Side-chain choices in a minibinder against EngB

A phenylalanine on a β-strand lay at the heart of the binding site on EngB, a probable GTP-binding protein from Gammaproteobacteria. The binder, a helical protein of 74 residues, faced this strand and the nearby loops with its second and third helices. All structures and binding outcomes described here were computed, not measured at the bench.

Target sequence: MNDTLNFASASFMLSAPRLRECPHDSGCEVAFAGRSNAGKSSAINTLTRQTKLARTSKTPGRTQLINFFSLGGADRRLVDLPGYGFAKVPKATKEEWDRNLAEYLQNRLSLKALVLLMDIRHPLQEYDWQMIRWAAQANLPLHILLTKADKLNHGPASNALLKVRSELAKSGVETLSVQTFSALKKAGLDDLQGFLNQWLN

Starting binder sequence: SISKKTKKELKKAAKVLEKAAKAILKKKGASEIALDNAKAAREFFEEQVEEAESEEEAFALFKQFVEIFLYQVQ

This is the structural model for those sequences.
Amino acid sequence: MNDTLNFASASFMLSAPRLRECPHDSGCEVAFAGRSNAGKSSAINTLTRQTKLARTSKTPGRTQLINFFSLGGADRRLVDLPGYGFAKVPKATKEEWDRNLAEYLQNRLSLKALVLLMDIRHPLQEYDWQMIRWAAQANLPLHILLTKADKLNHGPASNALLKVRSELAKSGVETLSVQTFSALKKAGLDDLQGFLNQWLN
Amino acid sequence: SISKKTKKELKKAAKVLEKAAKAILKKKGASEIALDNAKAAREFFEEQVEEAESEEEAFALFKQFVEIFLYQVQ
């Protein structure tokens, strides 16, 4: 039975360092990923109309944690994945983070889709491609947000979108979609909500 | 509308539940992450209820918090 989702009902459930500590694997969830500076927290907070939601999810943490938010009841979740591609860390630590994230993406049964955020001015960095490849390997529908679109005029933003679509088409990855997004102007929010409703209902 | 008194009582109840959650989790030998999750849930609820505009909204938020509390301690 499908209900209309109320994203403003989002509330913190728990943080988990790896798959084993995640909530019981039932229902549906969609995960958000992106570089630390791609605007992921702003996008989640705009979507949920809550200024501090993503910030609160990071509150014990000096560790890279997977943060779970309930959308009412236990069956529908938004998942905030740790940021990537920032800060120098020891190689062994980075490898552990990559293993934990890959394990989540590959094995989490209730994970139905991935939203990947990239700054429209610096899209498709190397780790973005790693996320795209992991989503393809997991057969996860992928929705790309080209964030901070308000930083470009309409023409340059349209050109950036077309360029990203062209690069993705060359890659041969199936089941993906791309849009621009601005948390500041709330532009692209309806399309994002449509994607989320498709996979969380 | 909702009174300051109602918001204060709901926050007080949430703090009692956080203490109970931590006591239960400590008895089970739960990790520091689990204890921090109980604190985070209470803090999040307090921010939400402060912005609530009706008693109906505030009690719905509290019900959601209780469900999260029960999930965390199971």
């Amino acid at each position: 039975m499908n209900d209309t989702l109320n994203f403003a009902s989002a509330s913190f459930m728990l943080s988990a360092p790896r798959l084993r500590e995640c909530p019981h694997d039932s229902g549906c969830e969609v995960a958000f990923a992106g570089r630390s500076n791609a605007g992921k927290s702003s996008a989640i907070n705009t979507l949920t109309r809550q200024t501090k939601l993503a910030r609160t999810s990071k509150t014990p943490g000096r560790t890279q944690l997977i943060n779970f938010f309930s959308l009412g009841g236990a069956d529908r979740r938004l998942v905030d994945l740790p940021g990537y591609g920032f800060a120098k860390v020891p190689k062994a630590t980075k490898e552990e983070w990559d293993r934990n994230l890959a394990e989540y993406l590959q094995n989490r049964l209730s994970l139905k889709a991935l939203v990947l955020l990239m700054d429209i001015r610096h899209p498709l960095q190397e780790y973005d491609w790693q996320m795209i490849r992991w989503a393809a390997q997991a057969n996860l529908p992928l929705h790309i947000l080209l964030t901070k679109a308000d930083k470009l005029n309409h023409g340059p933003a349209s050109n950036a979108l077309l360029k990203v679509r062209s690069e993705l088409a060359k890659s041969g990855v199936e089941t993906l979609s791309v849009q621009t997004f601005s948390a500041l102007k709330k532009a692209g929010l309806d399309d994002l909500q449509g994607f989320l409703n498709q996979w969380l209902n | 509308s909702i009174s300051k008194k109602t918001k204060k009582e709901l926050k007080k109840a949430a703090k009692v539940l956080e203490k109970a959650a931590k006591a239960i989790l400590k008895k089970k030998g739960a990790s520091e992450i689990a204890l921090d999750n109980a604190k985070a849930a209470r803090e999040f609820f307090e921010e939400q209820v402060e912005e609530a505009e009706s008693e109906e909204e505030a009690f719905a938020l509290f019900k959601q918090f209780v469900e999260i509390f029960l999930y965390q301690v199971q």

Each mutant was made from the best binder so far, called the template, and compared with it. All mutations were in the binder.

The first mutant combined A41I and Q64H. Ala41, on helix 2, grazed the target's Phe12, while Gln64, on helix 3, hydrogen-bonded to the target's Ser11 and Ser9 backbone. Following these mutations, the binder was predicted to bind far more weakly. No reliable complex emerged. Isoleucine may have crowded the strand, but its effect could not be separated from that of histidine.

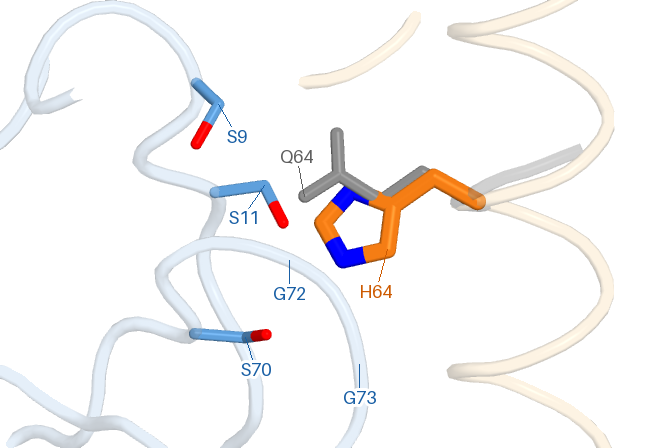
Q64H laid onto the template's pose, with the old side chain gray, the new one orange, and target residues including Ser9 and Ser11 blue. The close-ups each come from a single predicted structure, whose polar contacts are dashed; the text follows the consensus of the predictions, so the two can differ.

N37E altered a helix 2 asparagine that lay against the target's Leu14 and hydrogen-bonded to its Ser15 backbone. Predicted binding after N37E was greatly reduced, and the binder could not be placed with confidence. An asparagine amide can donate a hydrogen bond, whereas a glutamate carboxylate cannot, so the longer, charged side chain probably lacked a suitable partner.

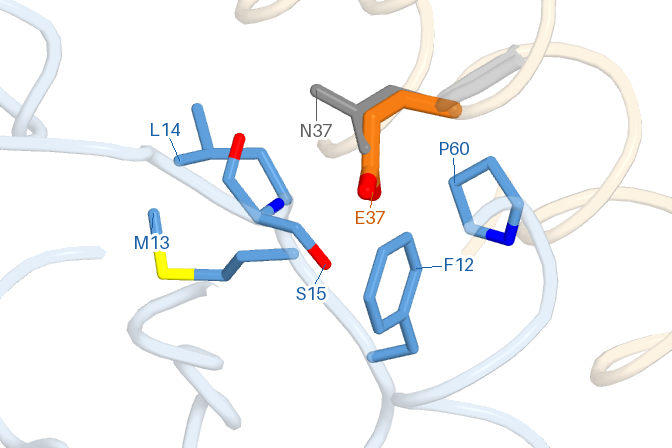
N37E laid onto the template's pose near target Phe12, Leu14 and Ser15.

A41W, made alone, replaced the alanine that brushed the target's Phe12. Modeling suggested that, upon this mutation, the binder lost much of its affinity. No convincing bound arrangement remained. A space that accommodated a methyl group probably could not hold an indole ring without pushing helix 2 off the strand.

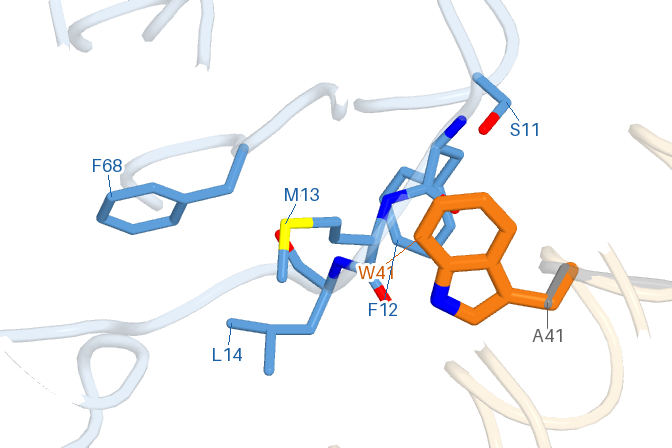
A41W laid onto the template's pose near target Phe12, Met13 and Leu14.

F44N exchanged a helix 2 phenylalanine that rested against the target's Phe12, Leu53 and Thr56. The mutation rendered the binder more potent in predicted binding, and this mutant became the template. Asn44 gave up the target's Leu53 and Thr56, but lay against Ser11 and Phe12 and hydrogen-bonded to the Phe12 backbone. A compact, neutral, polar side chain may have suited the exposed strand backbone better than a bulky ring.

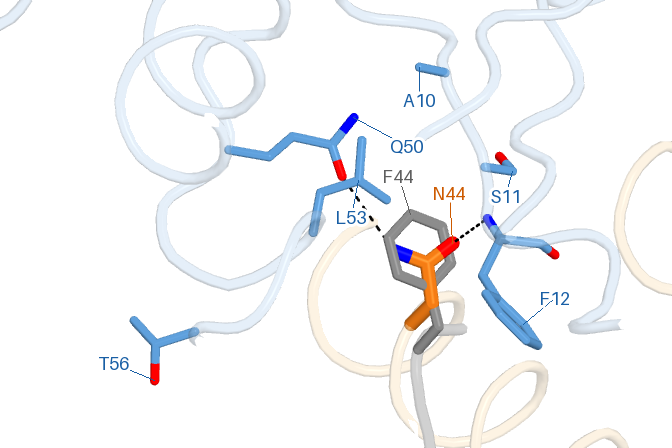
F44N beside target Ser11, Phe12, Leu53 and Thr56.

Next came N44E, which put glutamate in place of that asparagine and its bond to the target's Phe12 backbone. It worsened modeled binding sharply, leaving no trustworthy pose. The likely cost was burying a negative charge near backbone carbonyl oxygens, which offer it no compensation for lost water.

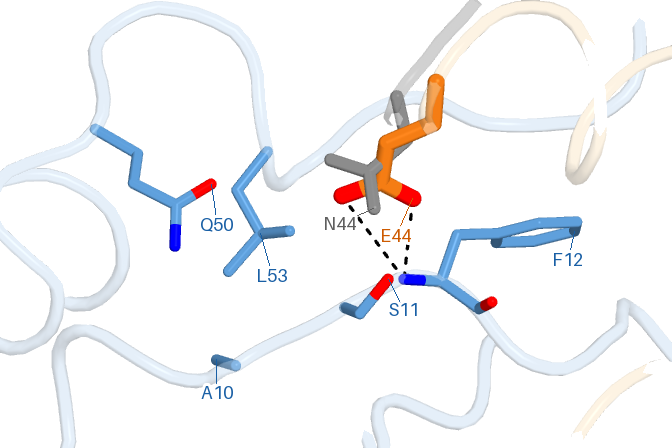
N44E beside target Ala10, Ser11 and Phe12.

Q72V changed a helix 3 glutamine that hydrogen-bonded to the backbone of the target's Met13. Following Q72V, the binder was expected to bind more weakly. Val72 touched the target's Leu14, and new contacts arose from binder Gln64 to target Gly72 and from binder Tyr71 to target His24. These apparently did not repay the lost hydrogen bond, which a valine side chain cannot make.

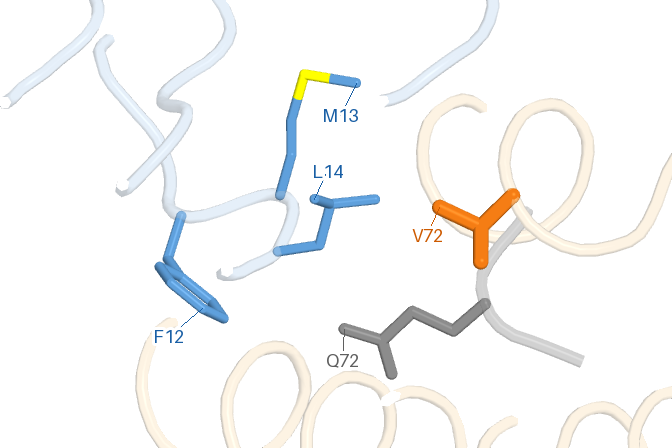
Q72V beside target Phe12, Met13 and Leu14.

N44S and Q48R were made together on helix 2. Asn44 had bonded to the target's Phe12 backbone, and Gln48 to its Ala10 backbone and Ser11. Computed binding after the pair was essentially unchanged, so the template stayed. Ser44 only brushed Phe12, while Arg48 preserved the glutamine's bonds and reached the target's Ala8 backbone and Gln50. The longer reach brought no evident net benefit.

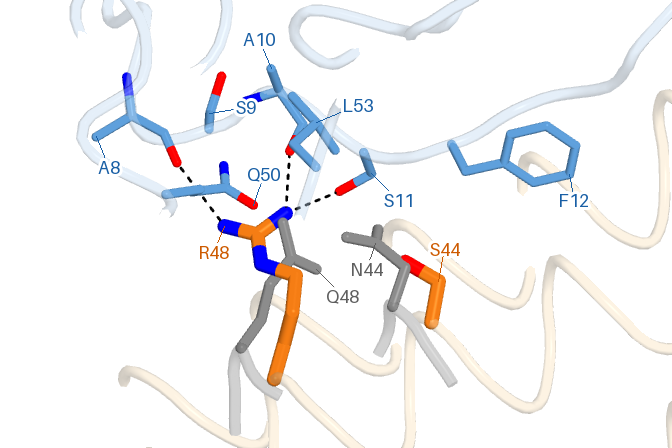
N44S and Q48R beside target Ala8, Ala10, Ser11, Phe12 and Gln50.

Another helix 2 mutant paired I33S with E43Q. Ile33 had nestled against the target's Pro17 and Leu65, and Glu43 had formed a salt bridge with its Arg55. Modeling indicated that the binder lost a great deal of affinity, and it gave no dependable complex. Removing a hydrophobic contact, a charge pair or both could have been responsible.

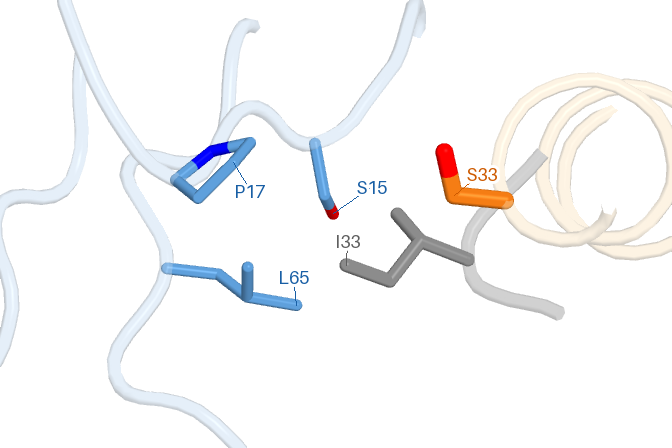
I33S beside target Ser15, Pro17 and Leu65.

N44S was then made alone, replacing the asparagine that lay along the target's Ser11 and Phe12. It left the binder neither more nor less potent in the prediction and was not kept. Ser44 made only glancing contact with the target's Phe12, Leu53 and Thr56, while binder Gln64 settled against target Ser11. The backbone bond thus seemed dispensable, suggesting that F44N had helped mainly by exchanging the ring for something small and uncharged.

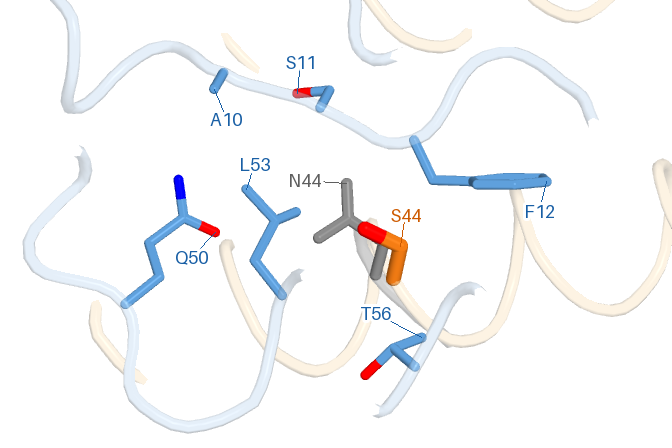
N44S beside target Phe12, Leu53 and Thr56.

The next case was I33V with Q64M, affecting the isoleucine on the target's Pro17 and Leu65 and the glutamine bonded to its Ser11. The pair tended to leave predicted binding alone, and the template stood. Val33 just reached the target's Ser15, and Met64 traded the hydrogen bond for contact with the target's Gly72. Either both changes were mild or their effects offset each other.

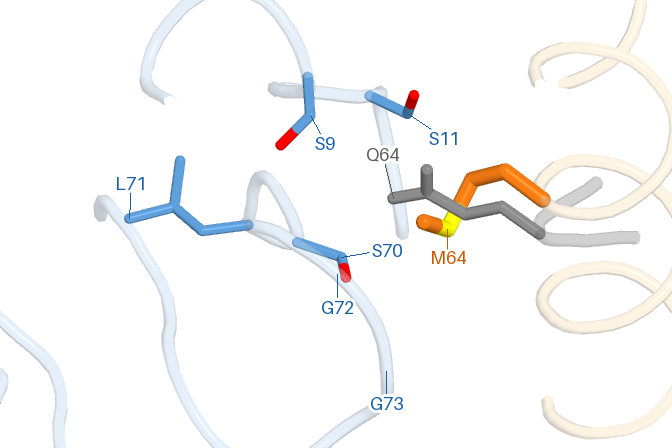
Q64M beside target Ser9, Ser11 and Gly72.

A40I and Q64R replaced a helix 2 alanine resting on the target's Phe12 and, again, the glutamine bonded to its Ser11. Following these mutations, the binder was predicted to bind more strongly, and both entered the template. Ile40 contacted the target's Phe12 and Arg62. Arg64 kept the Ser11 bond, bonded to the target's Ser9 backbone and lay against its Ser9 and Gly72. Binder Asp36 also gained a salt bridge to target Arg62. Fuller cover of the aromatic ring and arginine's long reach were both plausible causes, but neither mutation was tested alone.

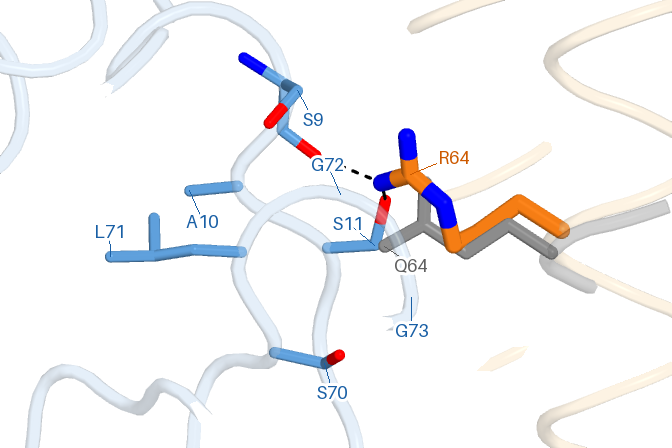
Q64R beside target Ser9, Ser11 and Gly72.

Q48E and I68E followed. Gln48 had hydrogen-bonded to the target's Ala10 backbone, Ser11 and Gln50, while Ile68, on helix 3, leaned on its Met13. Predicted binding after these mutations was severely reduced, with no credible pose. One glutamate removed a hydrogen-bond donor and the other set a charge against a nonpolar side chain, and either might have sufficed.

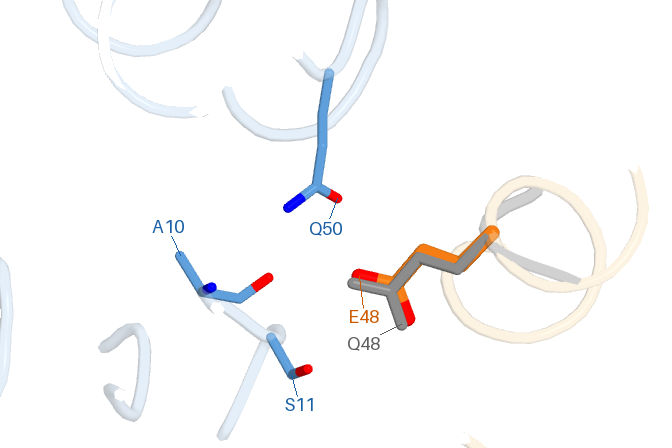
Q48E laid onto the template's pose near target Ala10, Ser11 and Gln50.

I33V was next combined with E47Y. Ile33 had touched the target's Pro17 and Leu65, and Glu47, further along helix 2, its Lys52. Modeling suggested that the binder retained about the same affinity, and neither mutation was adopted. Val33 held on to Leu65, while Tyr47 stayed against Lys52 and hydrogen-bonded to the target's Thr51. Binder Glu43 regained its salt bridge with target Arg55. Valine again appeared tolerable, perhaps because it remained nonpolar.

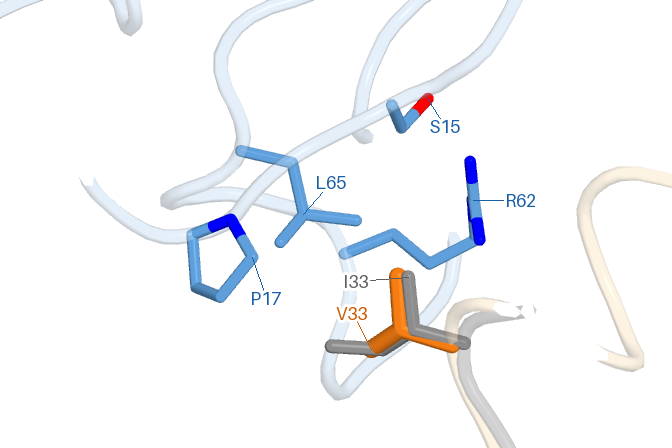
I33V beside target Pro17, Arg62 and Leu65.

N37E was repeated in the current template, where Asn37 contacted the target's Phe12 and Leu14 and bonded to its Ser15 backbone. It rendered the binder far less potent in modeled binding. Once more no pose could be trusted, suggesting that the mutations at binder positions 40 and 64 could not make up for a carboxylate against the strand.

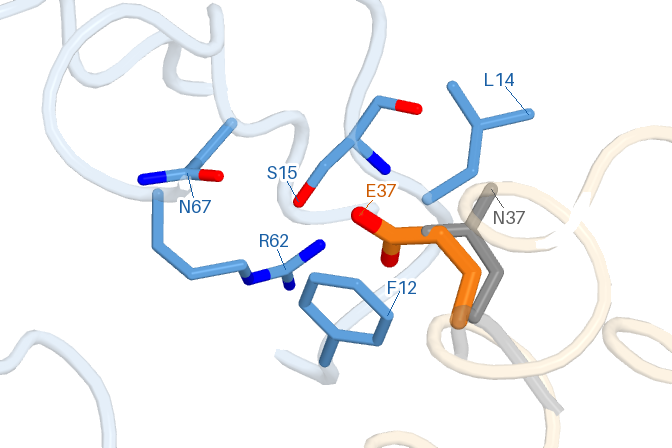
N37E laid onto the template's pose near target Phe12, Leu14, Ser15 and Arg62.

Then came I68A, a change to the isoleucine lying on the target's Met13, which worsened predicted binding. Ala68 still touched Met13, and binder Ala41 gained contact with target Phe12. However, the binder's Asn37 and Tyr71 lost contact with the target's Phe12 and Leu14, respectively, and its Gln48 lost the bond to target Ser11. The bulk of isoleucine may have helped to seat both helices.

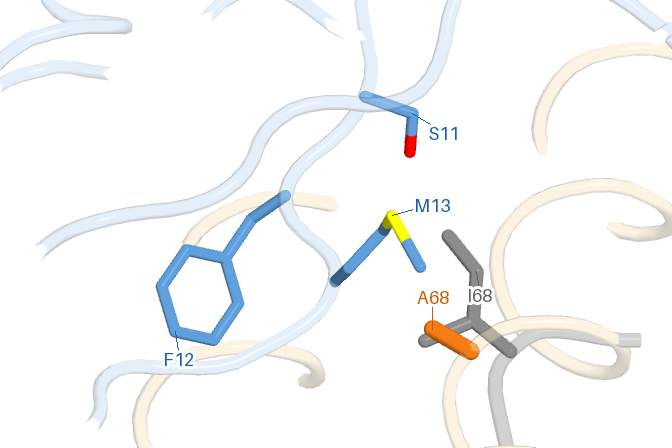
I68A beside target Ser11, Phe12 and Met13.

N37E was also paired with E47D, altering the asparagine bonded to the target's Ser15 backbone and the glutamate beside its Lys52. Following both mutations, the binder was computed to bind much more weakly and had no well-defined position. Since N37E alone had done likewise, little could be inferred about aspartate at position 47.

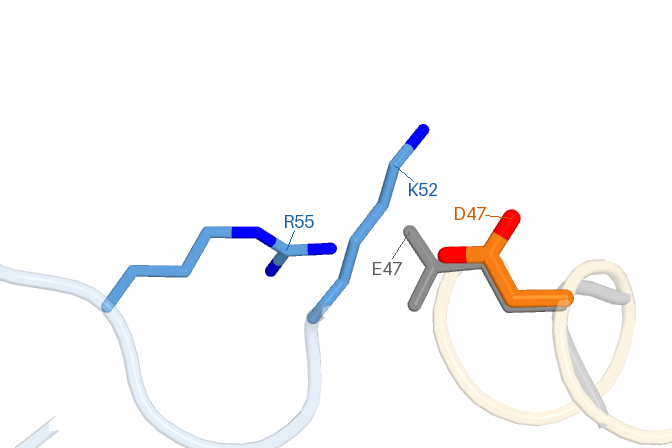
E47D laid onto the template's pose near target Lys52 and Arg55.

D36Y replaced the helix 2 aspartate that lay against the target's Arg62 in a salt bridge. Predicted binding after D36Y was improved, and the mutation was kept. Tyr36 gave up the bridge and spread over the target's Thr59, Pro60 and Leu65. Binder Glu32 also met target Pro60, and binder Ala41 met target Phe12. Covering the nonpolar parts of this loop with a ring was probably worth more than a charge pair competing with water.

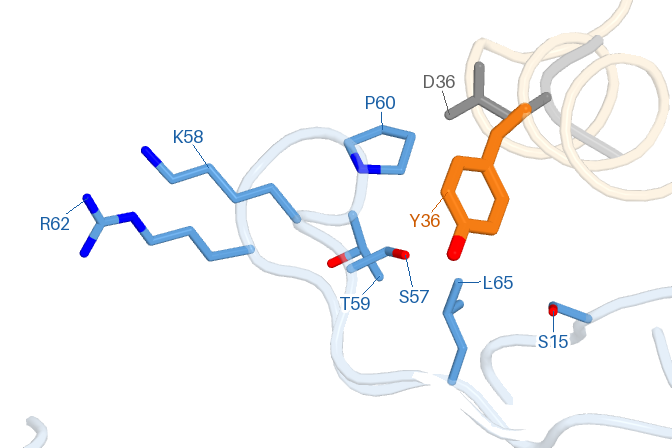
D36Y beside target Thr59, Pro60, Arg62 and Leu65.

This last mutant was the best overall. It carried D36Y, A40I, F44N and Q64R, and its predicted binding was far better than that of the starting binder.

Final binder sequence: SISKKTKKELKKAAKVLEKAAKAILKKKGASEIALYNAKIARENFEEQVEEAESEEEAFALFKRFVEIFLYQVQ

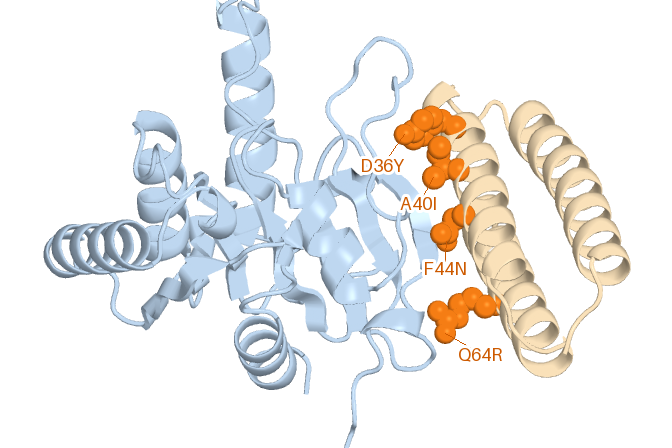
The final complex, with the target pale blue, the binder pale orange, and the side chains from D36Y, A40I, F44N and Q64R as orange spheres.

Taken together, the predictions favored a binder that lined the target's backbone from Ser9 to Ser15 with side chains able to donate hydrogen bonds. The binder's Asn37, Asn44, Gln48, Arg64 and Gln72 met the target's Ser15, Phe12, Ala10, Ser9 and Met13, respectively. Serine served about as well at position 44, and arginine at 48 and methionine at 64 were tolerated in double mutants.

Around these bonds, the predictions favored nonpolar cover from the binder: Tyr36 on the target's Pro60 loop, isoleucine or valine at 33 near its Leu65, Ile40 and a small Ala41 on its Phe12, and Ile68 on its Met13. Ile40 and Arg64 were supported only as a pair. Binder Tyr71, against the target's Met13, Leu14 and Pro23, was never varied.

The changes to avoid, by these predictions, were glutamate at binder position 37 or 44, tryptophan at 41, phenylalanine at 44, alanine at 68 and valine at 72. The combinations A41I with Q64H, I33S with E43Q, and Q48E with I68E were also strongly disfavored.